Editing a nanobody against a Pedobacter response regulator

The starting design was a 121-residue nanobody, modelled against a helical face and neighboring loop of a Pedobacter response regulator, possibly just one domain of that protein. Every structure and effect described here was computed, and none was confirmed by experiment.

Target: MRKEIFLIDDDEYSLFINREIIAEHTDLPIKCFNSGIRGLEYLQSEQSVEQVLLFLDLNMPQMNGWEVLEAISSLDTKTGIQVYILSSSVDIKDQLRAQDHNLVKEYILKPLESEVAKNILT

Starting nanobody: QVQLVESGGGSVQAGGSLRLSCAASGVTSSIFILGWFRQAPGKQREFVAAISTRRGSTYYADSVKGRFTITRDNAKNTMYLQMDSLKPEDTAVYYCNAFAADSRGLQHEYWGQGTQVTVSS

A model of the two together, with the target as the first chain:
């Protein structure tokens, strides 16, 4: 079974930090995308991945994290996608919206702590 | 607690080179990411380069890739930014940044005071 980790965040420093934290707890391939469009293009074109754990930022230009979630819900793919929202937003409306979304496993406030990553990945 | 002190800023002609240093003190073993940011007058602070202390991975902003090199000297608890082929648009205050994890695993972010880099055409 091919399982991979995707990070989508337009902030390249956040991508680097979060990749380094995640890499401490897994040997799974980690792919970083600095836009939702790039992540979606990869998911649509790459059919060998059976499961994706997606760490997804909400506040991004052009295509925000909610728009990414909607696009993922509409993908014609057999890939199982589990989403972990990783956001600095403390807005209760964002947290409640995430709680109601069937693809979203958890809403994680930034920063991504090592123990949280460990619990998700092991 | 971690303290960060930048040095090595100054004035240089376009095409020249400078080397910035960031000396870390305090609980330096807790640092897992070191980085450089810069801020030009009237602009937002922007990412320049970073290095992971645990894996040694590096990452560079596109605007500096191929011209700047980030390195670390573990023995001196010092990070360096070698800046080559400098351009007037590199003029900014450069800040050292660190992320450290305390004994509970909680992350803390630390900033230096900044050092001025001026590149003349």
């Amino acid at each position: 079974m091919r399982k991979e980790i995707f990070l989508i965040d337009d902030d390249e420093y956040s991508l680097f930090i979060n990749r380094e934290i995640i890499a401490e707890h897994t040997d799974l391939p980690i792919k970083c995308f600095n836009s939702g469009i790039r992540g979606l293009e990869y998911l649509q074109s790459e059919q060998s991945v059976e499961q994706v754990l997606l760490f997804l930022d909400l506040n991004m230009p052009q295509m925000n994290g909610w728009e990414v979630l909607e696009a993922i819900s509409s993908l014609d793919t057999k890939t199982g996608i589990q989403v972990y929202i990783l956001s600095s937003s403390v807005d209760i409306k964002d947290q409640l919206r995430a709680q109601d979304h069937n693809l979203v496993k958890e809403y994680i406030l930034k920063p991504l702590e090592s123990e949280v990553a460990k619990n998700i990945l092991t | 607690q971690v303290q960060l002190v930048e040095s090595g800023g100054g004035s240089v002609q376009a095409g020249g080179s400078l080397r910035l240093s960031c000396a870390a003190s305090g609980v330096t073993s807790s640092i897992f990411i070191l980085g450089w940011f810069r801020q030009a007058p009237g602009k937002q602070r922007e990412f320049v380069a970073a290095i992971s202390t645990r894996r040694g991975s590096t990452y560079y902003a596109d605007s500096v890739k191929g011209r700047f090199t980030i390195t670390r000297d573990n023995a001196k608890n010092t990070m360096y930014l070698q800046m080559d082929s400098l351009k007037p648009e590199d003029t900014a205050v450069y800040y050292c940044n660190a992320f450290a994890a305390d004994s509970r695993g909680l992350q803390h972010e630390y900033w230096g005071q900044g050092t001025q880099v001026t590149v003349s055409s």

Numbering runs sequentially along each chain, without an antibody scheme. The nanobody's Ile33, in CDR1, lay across the target's Tyr13, Phe16, Ile17 and Glu20. Binder residues Phe37, Phe47, Ala50, Asn97 and Phe99 also surrounded that tyrosine. CDR2 met the target's acids: Ser52, Arg55 and Ser57 engaged Glu20, Arg54 paired with Glu24, and Tyr59 hydrogen bonded to Glu12. In CDR3, Gln107 reached the target loop at Pro111 and Leu112. This nanobody was the first working design, meaning the best so far and the baseline for each variant. Edited positions are always the binder's, and their contact partners the target's.

The first variant put threonine in place of Leu34 and alanine in place of both Ser52 and Thr58, and it scored far below the working design. Positions 34 and 58 had only grazed the target, but Ala52 had no hydroxyl to hydrogen bond with Glu20. The binder's Arg54 also lost its salt bridge to Glu24, suggesting a wider loosening of CDR2.

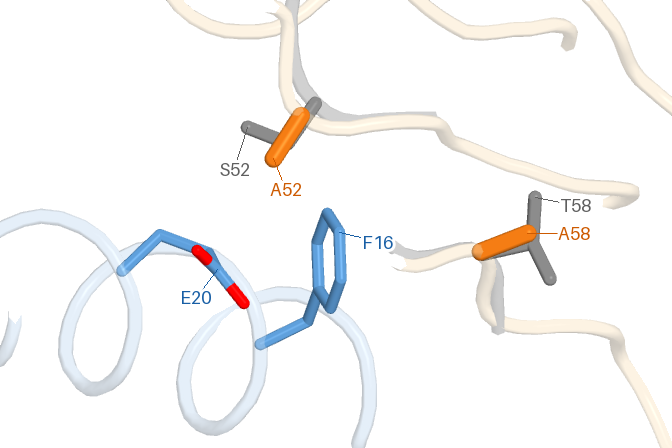
Alanine at binder positions 52 and 58 near Phe16 and Glu20, with old side chains gray, new ones orange and target residues blue. The close-ups each come from a single predicted structure, whose polar contacts are dashed; the text goes by what most predictions agree on, which may be fewer bonds.

With leucine in place of Ile33 and tryptophan in place of Leu106, predicted binding was greatly reduced. The complex could no longer be modelled with confidence. Leucine branches farther from the backbone than isoleucine and may have fitted the helix poorly, though the bulky tryptophan, at a position skimming Glu113, could also have been responsible.

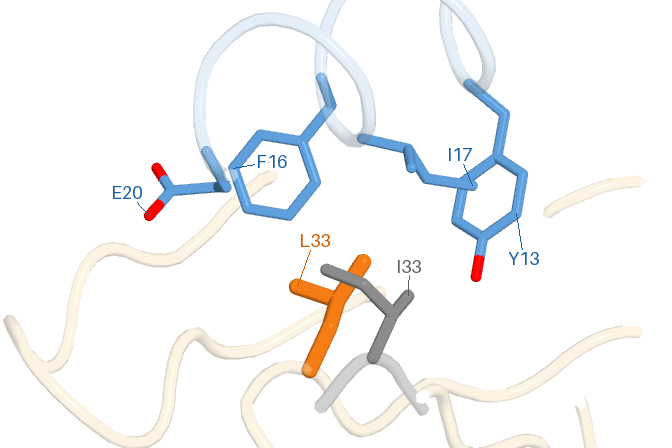
Leucine in place of Ile33, with the target's Tyr13, Phe16, Ile17 and Glu20.

Isoleucine in place of Arg55, alanine in place of Thr58 and leucine in place of Gly105 were together computed to be strongly unfavorable. No reliable binding mode emerged. Arg55 had sat near the target's like-charged Arg19, but it had also formed a salt bridge with Glu20, which isoleucine cannot do. That loss could not be separated from the two peripheral edits.

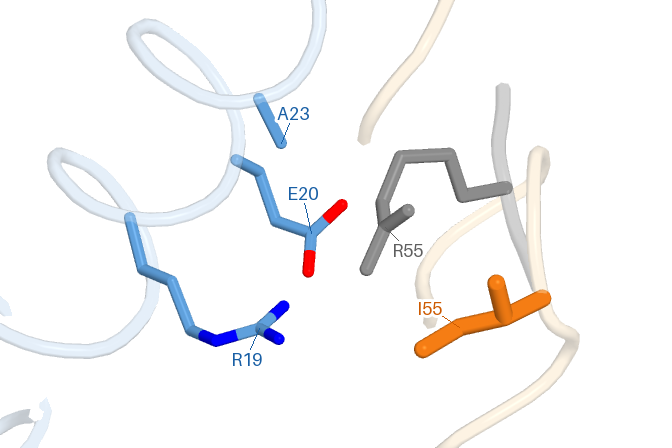
Isoleucine in place of Arg55, with the target's Arg19, Glu20 and Ala23.

Glutamine in place of Asn97, on its own, lowered predicted affinity. Both amides packed against Tyr13 and hydrogen bonded to it, so the contacts did not explain the drop. The extra methylene may have been awkward in a crowded spot.

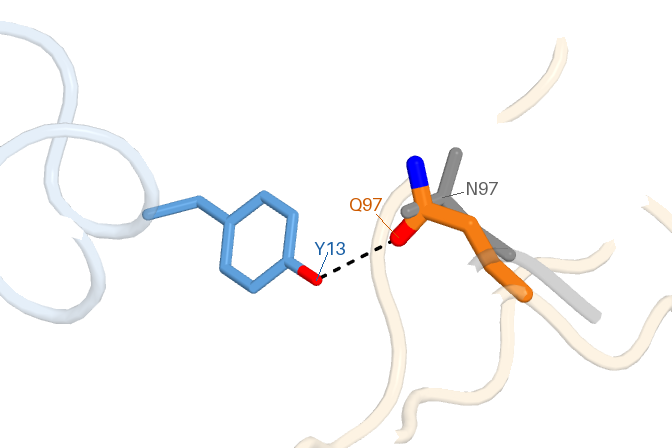
Glutamine in place of Asn97, beside the target's Tyr13.

Aspartate in place of Phe99 scored far below the working design and left the nanobody's placement uncertain. The ring had rested on Tyr13 and Ile17. A short, charged side chain is costly to shield from water, and it probably suited this nonpolar patch badly.

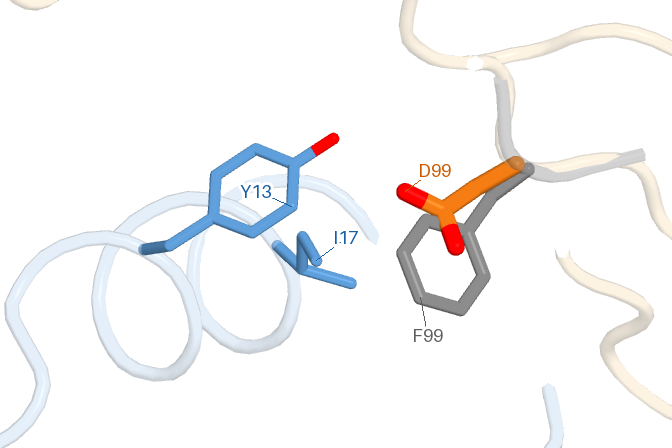
Aspartate in place of Phe99, overlaid on the earlier pose with the target's Tyr13 and Ile17.

Predicted affinity was much lower with leucine in place of Ser52 and lysine in place of Gln107. No dependable pose was found. Leucine could not reproduce serine's hydrogen bond to Glu20, and lysine may have disturbed glutamine's fit against Pro111 and the Leu112 backbone.

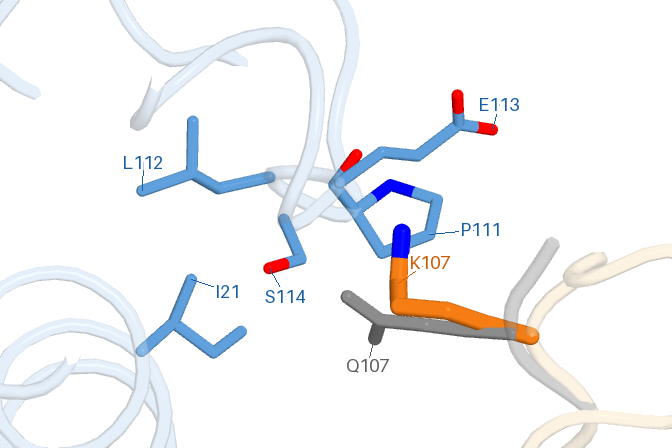
Lysine in place of Gln107, overlaid on the earlier pose with the target's Ile21 and Pro111 to Ser114.

Valine in place of Ile33, paired with isoleucine in place of Ser52, was computed to be very unfavorable. Again the docking was uncertain. Valine offered less surface to the center of the helix, while isoleucine put hydrocarbon where Glu20 had found a polar partner. Either could have mattered.

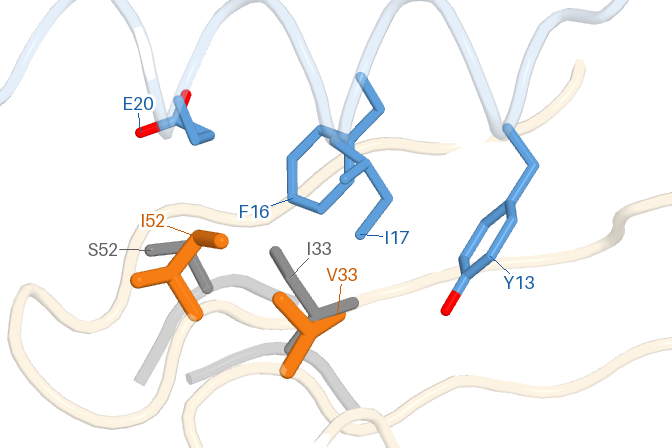
Valine at 33 and isoleucine at 52, with the target's Tyr13, Phe16, Ile17 and Glu20.

The next variant carried alanine in place of Ser52, glutamine in place of Arg54 and glutamine in place of Asn97, and predicted binding was reduced. The hydrogen bond from 52 to Glu20 and the salt bridge from 54 to Glu24 disappeared, and the binder's Ile33 slipped off Ile17. Since Gln97 alone had already been unfavorable, the cost of the CDR2 edits remained unclear.

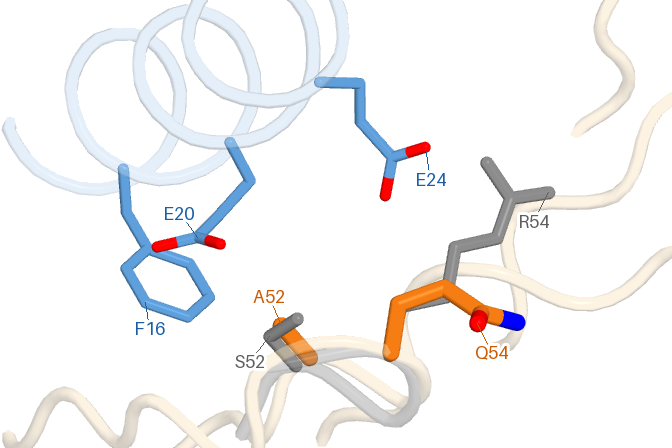
Alanine at 52 and glutamine at 54, with the target's Phe16, Glu20 and Glu24.

Glycine in place of Leu34, glutamine in place of Tyr59 and aspartate in place of Gln107 gave a much lower predicted affinity. Gln59 kept contact with Phe16 but lost Glu12. Asp107 only brushed the target loop, giving up the Leu112 backbone bond and bringing negative charge near Glu113. Glycine may also have destabilized the nanobody's own fold.

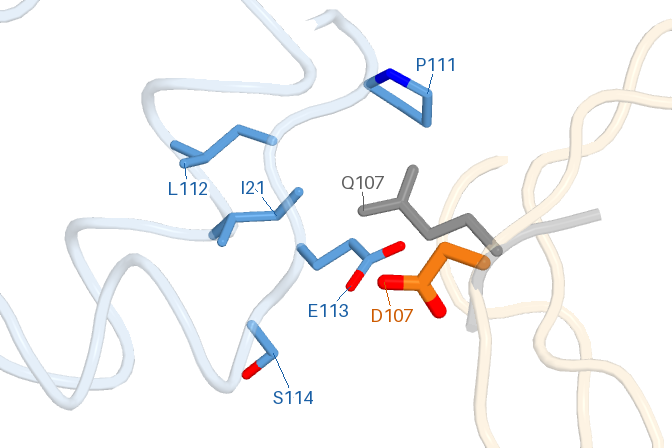
Aspartate in place of Gln107, with the target's Ile21 and Pro111 to Ser114.

Methionine in place of Leu34, asparagine in place of Ser52 and threonine in place of Ser57 improved predicted binding, and all three entered the working design. Asn52 and Thr57 both preserved hydrogen bonds to Glu20, and threonine added packing against it. Met34 remained marginal, while the binder's Arg55 lost packing on Glu20 and Ala23. A snugger polar fit around Glu20 was a plausible cause, though no edit was isolated.

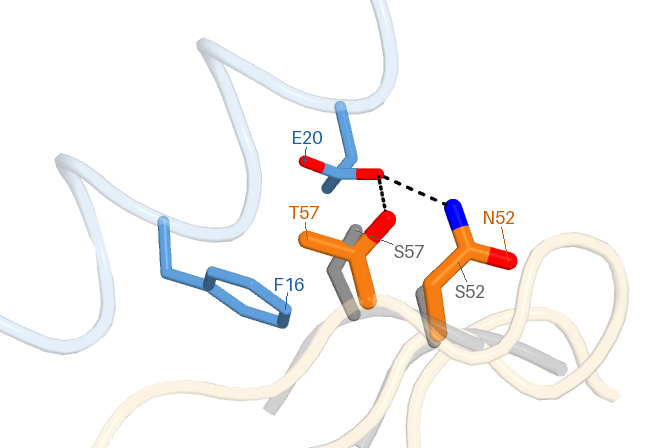
Asparagine at 52 and threonine at 57, with the target's Phe16 and Glu20.

A variant with serine in place of Tyr59 and arginine in place of Ala101 scored above that new working design and replaced it. Ser59 still touched Phe16 but let go of Glu12. Arg101 formed a salt bridge with Glu24, where alanine had made no lasting contact. The binder's Gln107 shifted from Pro111 toward Glu113, and its Thr57 lost some packing. The new charge pair seemed the likeliest benefit.

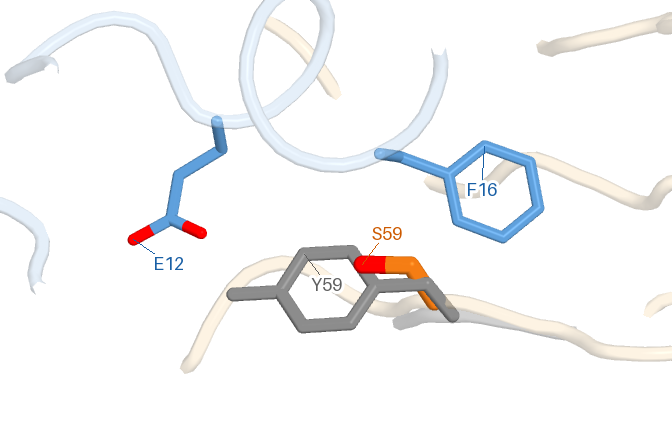
Serine in place of Tyr59, with the target's Glu12 and Phe16.

Threonine in place of Ile51 and tryptophan in place of Phe99 left predicted binding essentially unchanged, and neither was kept. Position 51 still only grazed Phe16. The larger ring at 99 retained Tyr13 and Ile17 and also reached Pro111, so there was apparently room for it, but the added contact brought no net gain.

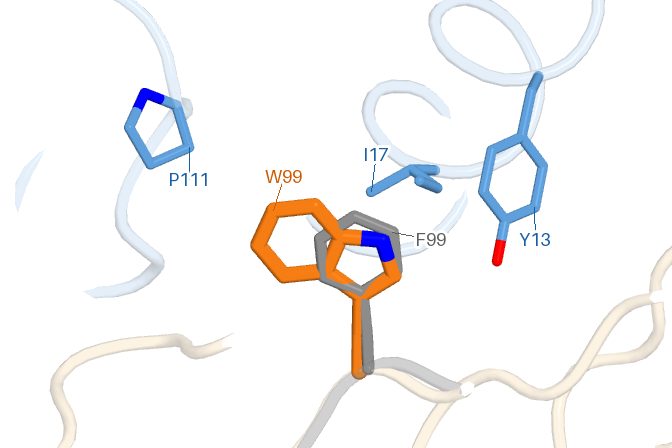
Tryptophan in place of Phe99, with the target's Tyr13, Ile17 and Pro111.

Valine in place of Arg101 was computed to be unfavorable. The Glu24 salt bridge vanished and valine found no stable partner, while the binder's Phe99 lost Tyr13 and its Gln107 lost Glu113. This single edit supported the idea that a long, positive side chain was useful at 101, and arginine stayed.

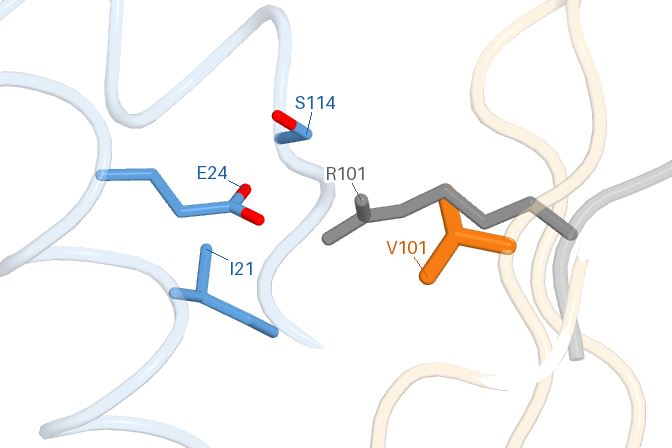
Valine in place of Arg101, with the target's Ile21, Glu24 and Ser114.

With glutamate in place of Ile33, predicted affinity was far lower. The glutamate gained a hydrogen bond to Tyr13 but lost packing on Phe16 and Glu20. One polar bond probably could not pay for placing a charge in the hydrophobic center, close to the target's own acid.

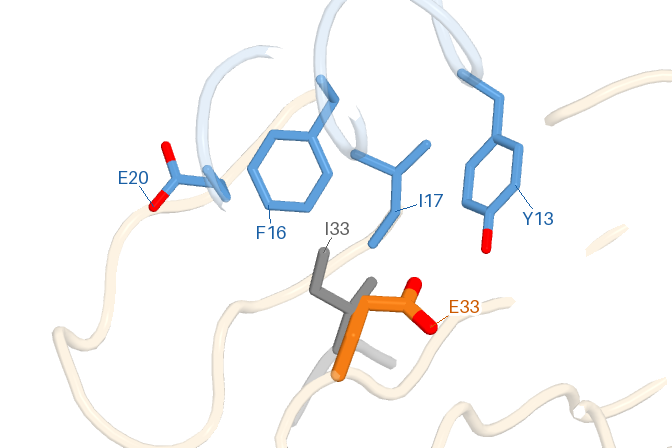
Glutamate in place of Ile33, with the target's Tyr13, Phe16, Ile17 and Glu20.

Alanine in place of Gly35 scored about level with the working design and was not adopted. Its methyl group packed on Tyr13, but the binder's Ile33, Asn97 and Phe99 all lost packing on that ring. The edit seemed merely to trade contacts.

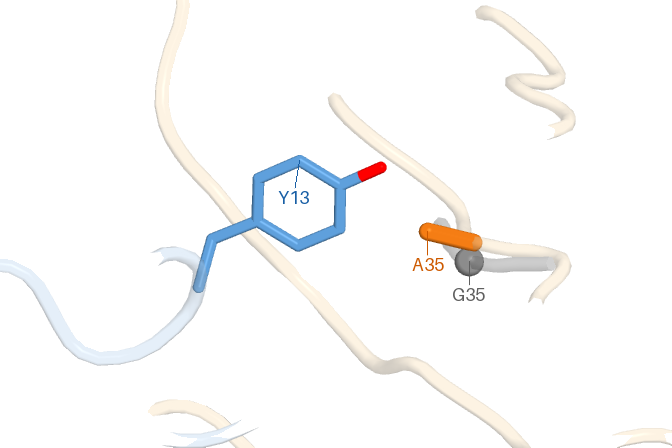
Alanine in place of Gly35, beside the target's Tyr13.

Tyrosine in place of both Asn52 and Asn97 sharply reduced predicted binding. Tyr52 reached Phe16 and hydrogen bonded to Glu24, but gave up the bond to Glu20. Tyr97 still bonded to the target's Tyr13, yet the binder's Ile33 and Phe99 came off that ring and its Phe32 left Ile21. The added bulk probably pushed neighbors out of position.

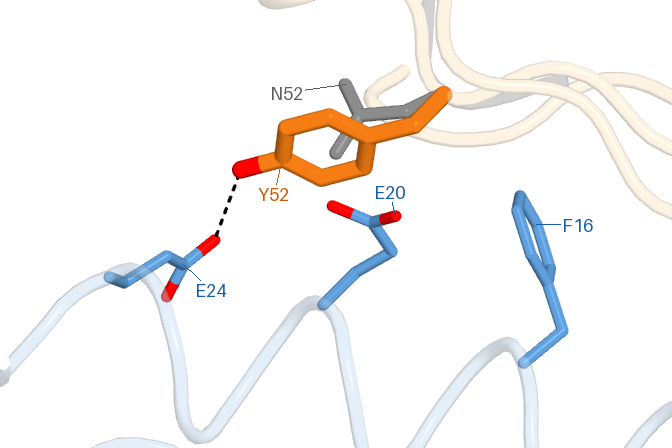
Tyrosine in place of Asn52, with the target's Phe16, Glu20 and Glu24.

Predicted affinity hardly moved with arginine in place of Thr57 and phenylalanine in place of Leu106, so the working design stood. Arg57 packed on Phe16 and formed a salt bridge with Glu20, but the binder's Arg55 lost its own bridge to that acid. The new charge also approached the target's Arg19, so gains and losses may have cancelled. Phe106 remained peripheral.

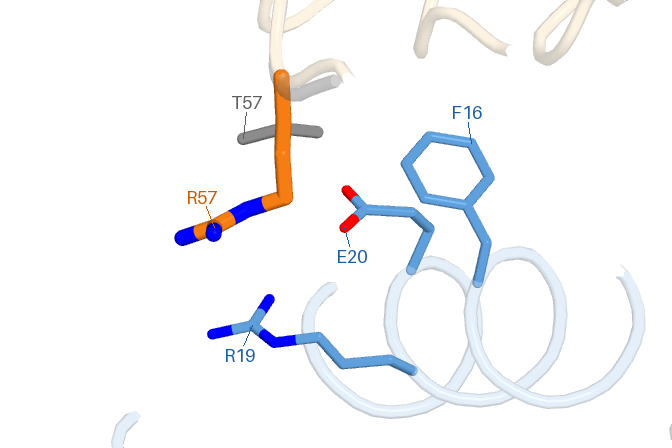
Arginine in place of Thr57, with the target's Phe16, Arg19 and Glu20.

Glutamine in place of Phe99 was computed to be favorable and was carried forward. It kept Ile17 but no longer packed on Tyr13, while the binder's Gln107 regained Pro111 and lost its Leu112 backbone bond and Glu113 packing. These contacts did not explain the gain. Still, an aromatic ring was evidently unnecessary here, and the earlier aspartate may have suffered from its charge or shorter reach.

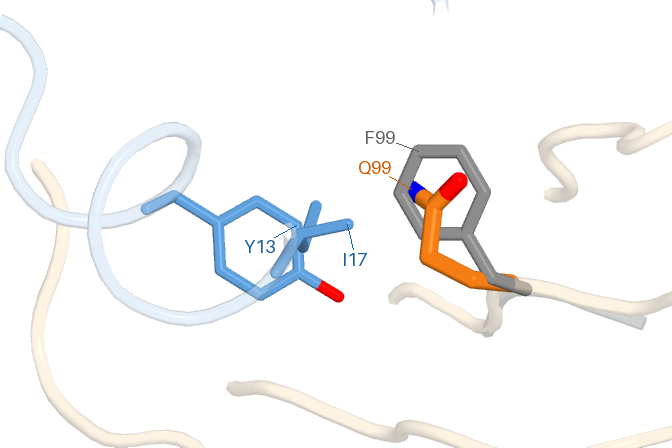
Glutamine in place of Phe99, with the target's Tyr13 and Ile17.

That variant was the best overall. It carried Met34, Asn52, Thr57, Ser59, Gln99 and Arg101, had a confidently modelled interface, and scored far above the starting design.

Final nanobody: QVQLVESGGGSVQAGGSLRLSCAASGVTSSIFIMGWFRQAPGKQREFVAAINTRRGTTSYADSVKGRFTITRDNAKNTMYLQMDSLKPEDTAVYYCNAQARDSRGLQHEYWGQGTQVTVSS

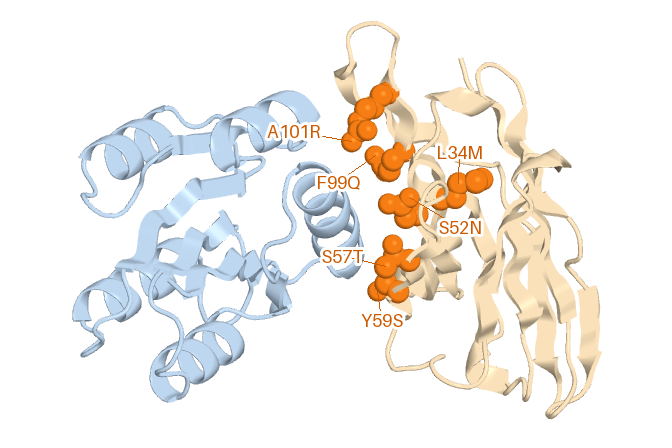
The final complex, with the target pale blue, the binder pale orange and side chains that differ from the start as orange spheres.

For this target, the predictions favored hydrophobic cover over Tyr13, Phe16 and Ile17, supplied by the binder's Ile33 with Phe37, Phe47 and Ala50. Compact Asn97 suited the hydrogen bond to Tyr13, and neutral glutamine at 99 suited Ile17. The target's Glu20 was best served by modestly sized hydrogen bond donors at 52 and 57 alongside Arg55, and its Glu24 by arginine at 101. Gln107 held the target loop, whereas the bond from 59 to Glu12 was dispensable.

The predictions argued against acids at binder positions 33 and 99 and against lengthening 97. Nonpolar or bulky residues at 52 and charges at 107 also fared poorly, though only in combination with other edits. Extra contacts brought little predicted benefit when they displaced existing ones.